The binder covers a mostly helical face of a bacterial DUF4326 domain-containing protein, where aromatic and aliphatic side chains lie among charged ones, with a polar loop alongside.

Target sequence: MHKRVHFNRYEGQRMPENSALVTRQTRYGNPFTVEEFGREEALRLFKIYLDWAIKWKLLDLDPLAGKDLACNCHLNEACHADILLAKINELKTN

Starting binder, an 88-residue minibinder: GKEAEKEFDRLWKKYTKLLKKLLGSEDYEDVELDNGAKKIVKKLVKKHKKAMIKEFGEEVEFKSEKQEIAFLLYLSILKYLKEQKKNQ

This is the structural model for those sequences.
């Protein structure tokens, strides 16, 4: 099972091997910020948004499949990368 | 290819940053953006509002108008960028 990894390029970290970046600088980032909506709502809105984006083929998760997902979130916090991993897993079993 | 994928993400970052500034304001008219960026966002909202709400808003529970507008506009950015990439 692939996992979420913490990544912060401003801390001098290199991208982990076999990982894909899902920060807000990429199309896989969560545009609903915790600052604006709170963590619970930001993640709820992201989950719905992701479902629709995939349904209408506006996003393709294939580039993320088989890779760990790198984001700026701390591992002890709920994060949009967890939602991406769950969706990748869901699509894989269908 | 690779150059098109990088441009997609660059534009994604640019447009979402602009919308974040607009959505963080209690009054859209008070947001201080350069005139070009503000005009683009206003055109996107005005031109596509009815179609975006009809197409994307079905069966989504929004707790505020701000949530609804943000949701529809972010999906519309993806659609716009996907269509631009396809045309190149």
């Amino acid at each position: 099972m692939h996992k979420r990894v913490h990544f912060n390029r401003y801390e001098g970290q290199r991208m982990p091997e076999n990982s894909a970046l899902v920060t807000r600088q990429t199309r896989y980032g969560n545009p609903f910020t915790v600052e604006e909506f709170g963590r619970e709502e930001a993640l709820r809105l992201f989950k719905i948004y992701l479902d629709w984006a995939i349904k209408w083929k506006l996003l393709d998760l294939d580039p993320l499949a088989g890779k760990d997902l790198a984001c700026n979130c701390h591992l002890n916090e709920a994060c949009h990368a967890d939602i991406l991993l769950a969706k990748i897993n869901e699509l894989k079993t269908n | 290819g690779k150059e098109a994928e990088k441009e997609f993400d660059r534009l994604w970052k640019k447009y979402t940053k602009l919308l974040k500034k607009l959505l963080g304001s209690e009054d859209y008219e008070d947001v201080e953006l350069d005139n070009g960026a503000k005009k683009i966002v206003k055109k996107l909202v005005k031109k596509h509002k009815k179609a975006m709400i009809k197409e994307f808003g079905e069966e989504v529970e929004f707790k505020s108008e701000k949530q609804e507008i943000a949701f529809l506009l972010y999906l519309s950015i993806l659609k716009y960028l996907k269509e631009q990439k396809k045309n190149q």

All structures and binding outcomes here are computational predictions, not measurements. Each variant makes swaps in the binder and is compared with the running best, initially the starting design.

Problem: Binder L75, in helix 3, rests on target Y49, W52 and A53, and binder K79 on target L58. What does L75F/K79N do?

Solution: The modelled interaction gets much weaker, with no reliable placement. Phenylalanine may crowd the site, or asparagine may be too short to reach L58.

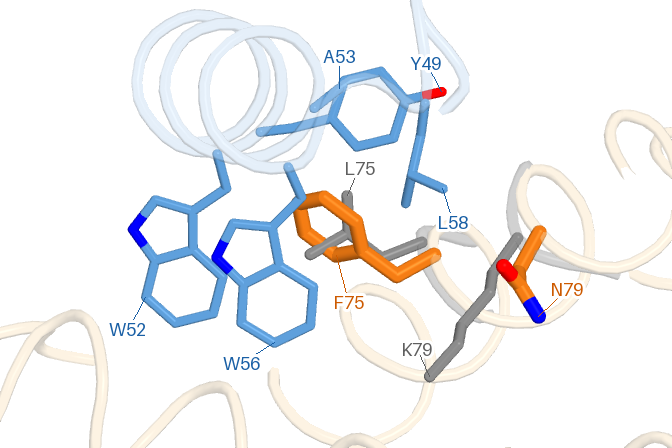
L75F/K79N near target Y49, W52 and L58, with old side chains gray, new ones orange and target residues blue. Only one of the repeated predictions is pictured each time, with dashes for its possible hydrogen bonds; the discussion ignores those that don't recur across predictions.

Problem: In helix 1, binder W12 lies against target T26, R27 and P31 and hydrogen-bonds to the T26 backbone. How does W12N fare?

Solution: It is a poorer predicted binder. Asparagine bonds to the target's R24 backbone, but probably cannot replace the ring's broad packing. Binder E5 and D9 also each lose a hydrogen bond to target R27.

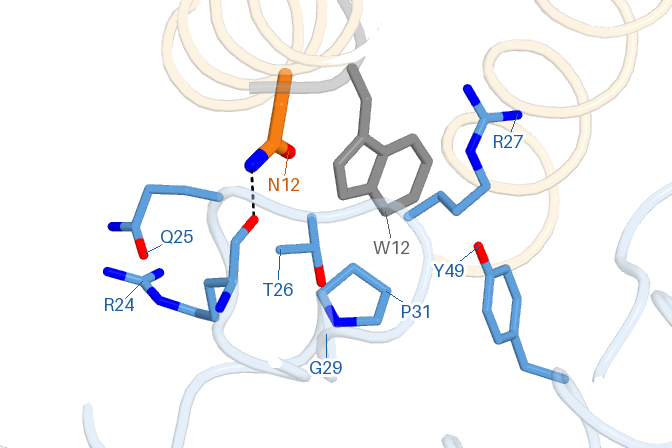
W12N near target R24, T26, R27 and P31.

Problem: Binder F8 leans on target R27, while binder E55 in helix 2 grazes target W56. What follows from F8Y/E55N?

Solution: The result is a far poorer predicted binder, which the model cannot place with confidence. The old contacts do not explain so large a loss.

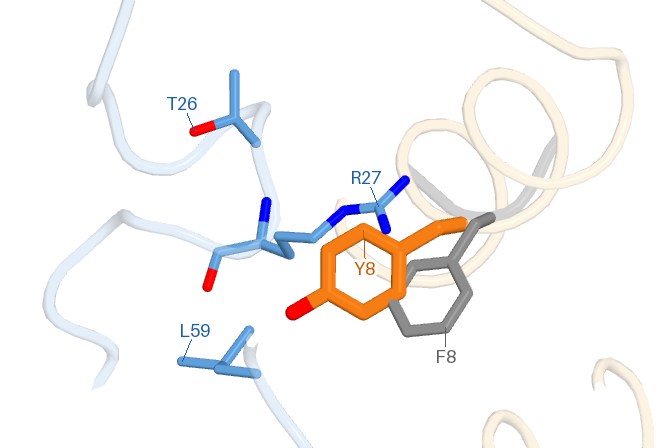
F8Y, overlaid on the earlier pose, near target T26 and R27.

Problem: Binder F56 packs against target W56, which binder E55 only brushes. What about E55Y/F56M?

Solution: The modelled interaction weakens sharply, leaving no dependable pose. Losing a ring against tryptophan could be costly, as could the tyrosine's added bulk.

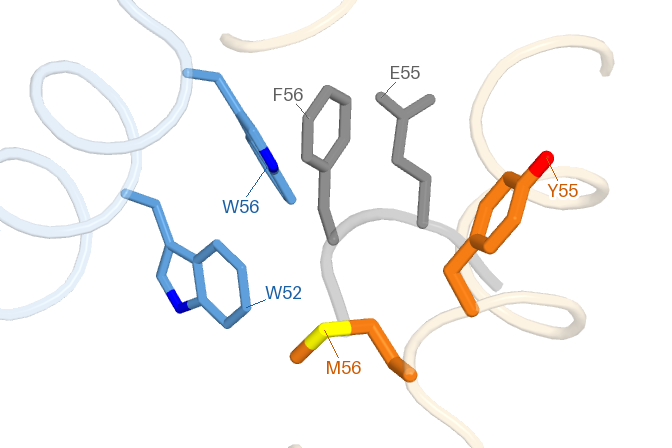
E55Y/F56M, overlaid on the earlier pose, near target W52 and W56.

Problem: Binder W12 covers the target's loop at T26, R27 and P31. How does W12E compare?

Solution: It is a much poorer predicted binder, with no trustworthy pose. As with asparagine, the ring's packing is the likely loss, and a negative charge near target R27 does not compensate.

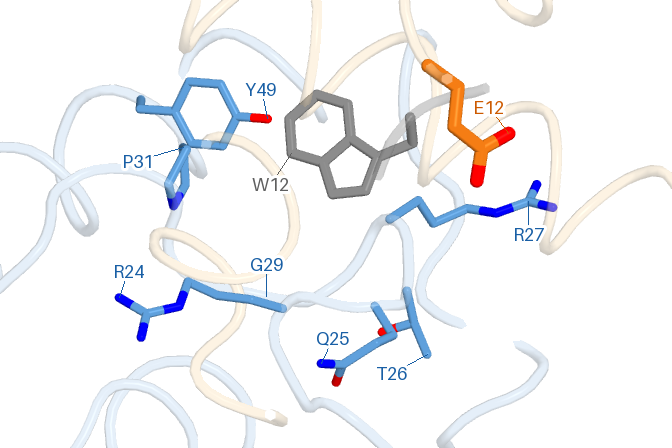
W12E, overlaid on the earlier pose, near target T26, R27 and P31.

Problem: In helix 3, binder Q67 touches target F37 and L45 and hydrogen-bonds to E41 and R44. Binder L78 contacts target Y49, L58 and L59. What does Q67V/L78E bring?

Solution: A far weaker modelled interaction results, and placement is uncertain. Valine cannot make those hydrogen bonds, and glutamate brings charge to an oily patch; either could be responsible.

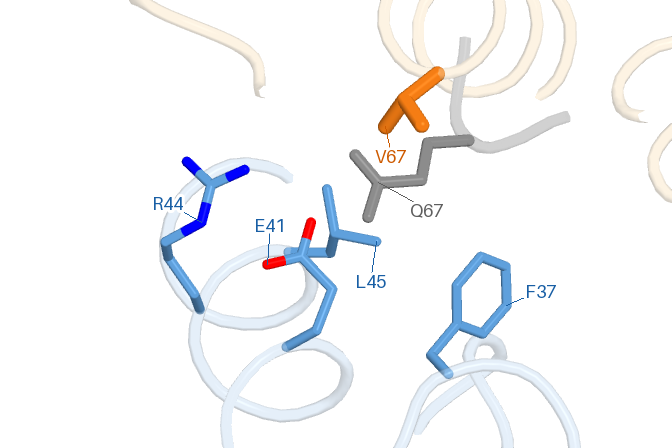
Q67V near target F37, E41, R44 and L45.

Problem: Binder K13, in helix 1, lies against target Q25. What happens with K13M?

Solution: The modelled interaction gets stronger, and this variant becomes the running best. Methionine keeps the Q25 contact. Removing a positive charge near the target's R24 and R27 may help.

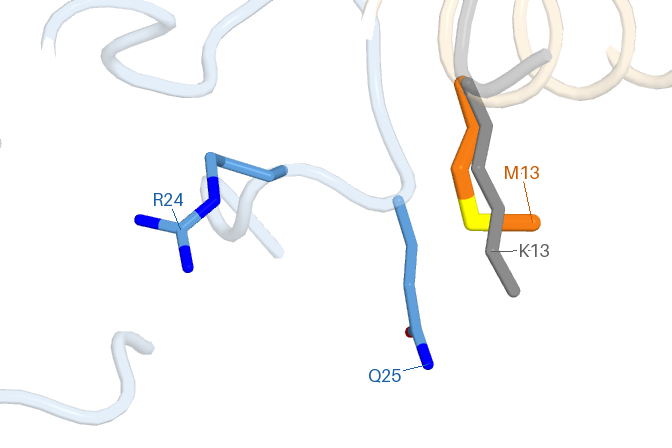
K13M near target R24 and Q25.

Problem: Binder A51, in helix 2, has no lasting contact, and V60, in the following loop, touches target I48. How does A51E/V60P do?

Solution: It is a better predicted binder, and both swaps are kept. Glutamate reaches target W56, while proline stays on I48. The added contact or a stiffer loop could explain the gain.

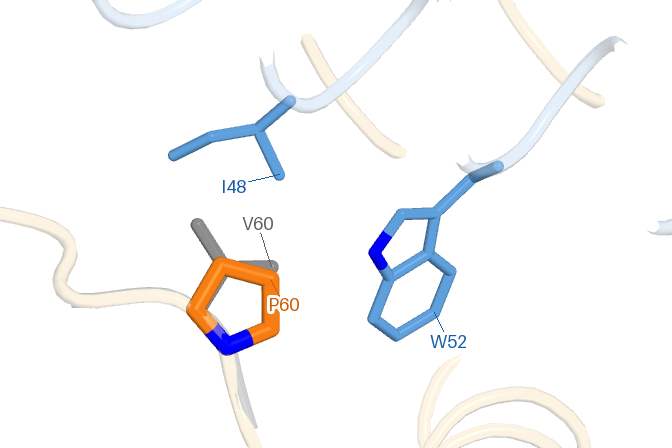
V60P near target I48 and W52.

Problem: Binder N35, in helix 2, makes no consistent contact with the target. Does N35D matter?

Solution: Predicted binding is essentially unchanged, so the swap is dropped. Aspartate finds no partner either, which probably explains the indifference.

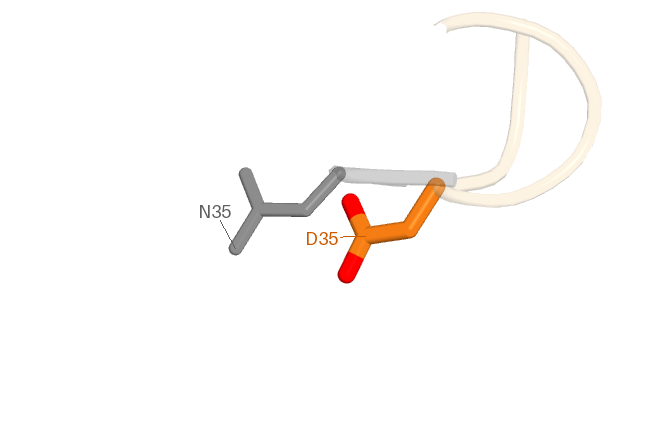
N35D, with no target residue close enough to draw.

Problem: Binder M52 meets target W52, and binder L78 sits against target Y49 and L58. What comes of M52Y/L78K?

Solution: The modelled interaction becomes far weaker, without a credible pose. A charge at 78 again accompanies a large loss, though the bulkier tyrosine could also be the cause.

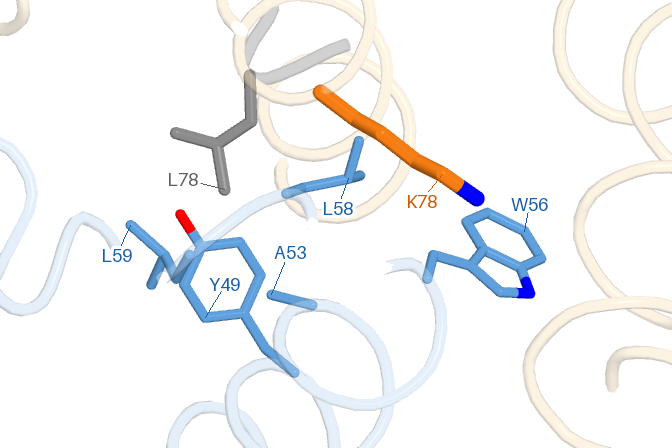
L78K, overlaid on the earlier pose, near target Y49, L58 and L59.

Problem: Binder F56 now rests against target W52 and K55. What is the effect of F56W?

Solution: The modelled interaction holds about level, and phenylalanine stays. Tryptophan touches the same two residues, suggesting room for a larger ring but no reward.

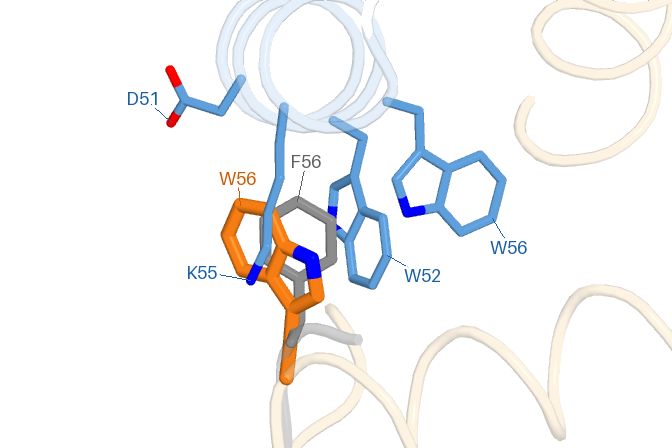
F56W near target W52 and K55.

Problem: Binder E55 contacts target K55, while binder Q67 lies on target F37 and L45 and bonds to E41 and R44. Where does E55R/Q67E lead?

Solution: It is about as good a predicted binder, and neither swap is kept. Arginine only skims target W56. Glutamate forms a salt bridge with target R44 but sits near the negative E41, so attraction and repulsion may cancel.

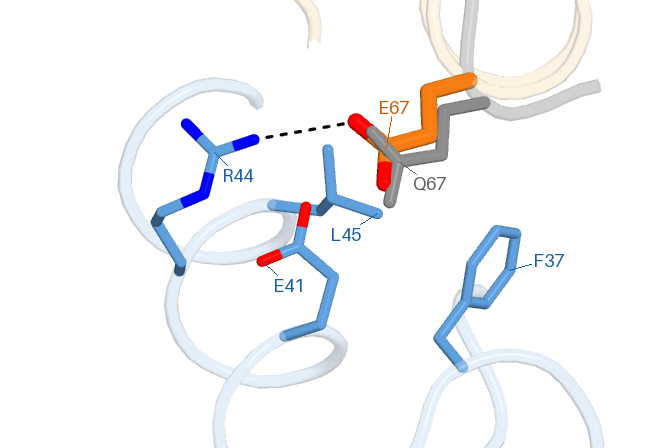
Q67E near target F37, E41, R44 and L45.

Problem: Binder F62, in the loop, covers target L45, and binder L75 nestles against target Y49, W52 and A53. How does F62L/L75E turn out?

Solution: This is a far poorer predicted binder, lacking a reliable pose. Burying a carboxylate among aromatic rings is probably costly, though the smaller residue at 62 may contribute.

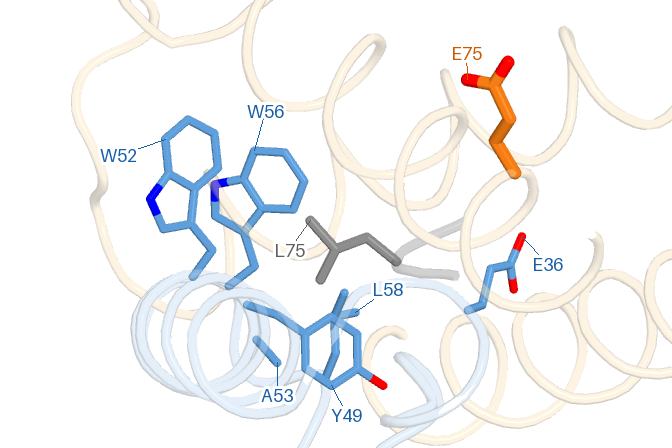
L75E, overlaid on the earlier pose, near target Y49, W52 and A53.

Problem: Binder P60 touches target I48, and binder K66 in helix 3 forms a salt bridge with target E36. What does P60V/K66N change?

Solution: The modelled interaction gets much weaker, and no pose is convincing. Earlier designs tolerated valine at 60, so the lost salt bridge is the likelier cause, though it is not tested alone.

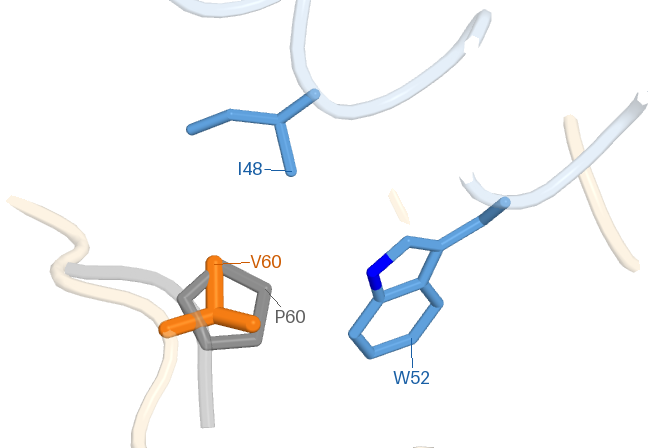
P60V near target I48 and W52.

Problem: Binder D9, in helix 1, touches target T26 and holds R27 by a salt bridge and a hydrogen bond to its backbone. Binder K82, in helix 3, bonds to the target's K57 backbone and touches L58. What about D9Y/K82A?

Solution: A better predicted binder emerges and becomes the running best. Tyrosine has no steady partner, and alanine scarcely reaches L58, but the pose shifts. Binder E5 and F8 leave target R27, while binder R10 and K14 form salt bridges with target E36. These may outweigh the lost contacts and the new proximity of binder E7 to that same negative charge.

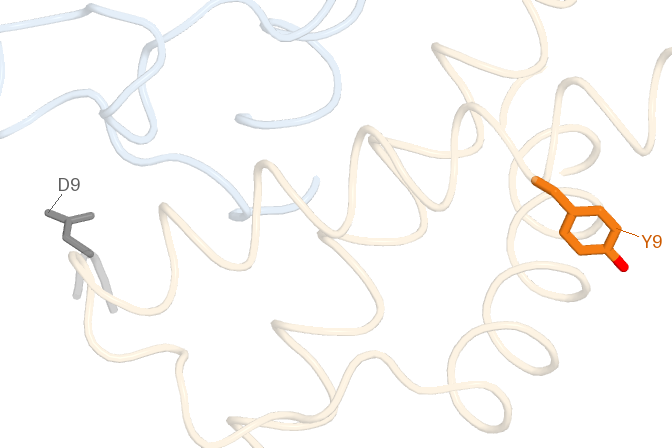
D9Y, with the old binder overlaid on the new pose and no target residue close enough to draw.

Problem: Binder A82 makes only glancing contact with target L58. What does A82K do?

Solution: Little changes in the modelled interaction, so alanine stays. Lysine regains its bond to the target's K57 backbone and lies against K57 and L58. Since this makes so little difference, the previous gain probably comes from D9Y.

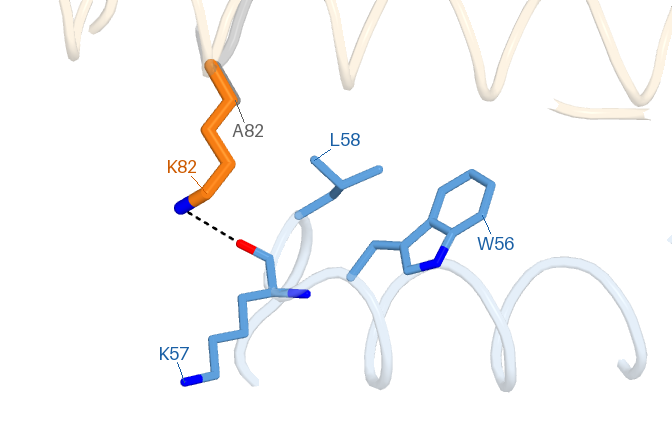
A82K near target W56, K57 and L58.

The overall best carries D9Y/K13M/A51E/V60P/K82A and is a far better predicted binder than the start, with a confidently modelled interface.

Final sequence: GKEAEKEFYRLWMKYTKLLKKLLGSEDYEDVELDNGAKKIVKKLVKKHKKEMIKEFGEEPEFKSEKQEIAFLLYLSILKYLAEQKKNQ

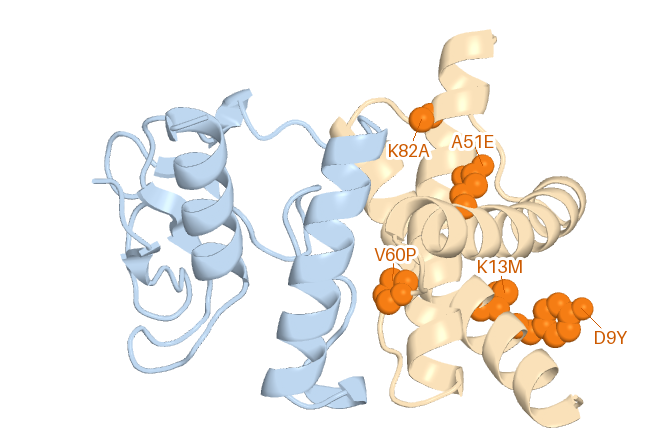
The final complex, with the target pale blue, the binder pale orange and changed side chains as orange spheres.

The predictions favor a hydrophobic core on binder helix 3, with A70, F71, Y74, L75 and L78 covering target P31, F32, F37, I48, Y49, W52 and W56. Binder M52 and an aromatic ring at 56 adjoin target W52, while binder P60 and F62 cover target I48 and L45.

Around that core, they favor positive binder residues at 10, 14 and 66 facing target E36, and a long polar side chain at 67 beside target E41 and R44. Helix 1 is more adaptable: binder W12 matters in the starting pose, but has no steady contact in the final one, where binder L22 and E26 meet the target's Q25 to R27 loop.

The predictions argue against charges at binder positions 75 and 78, extra bulk at 52 or 75, and shortening K66, although each of these warnings rests on paired swaps.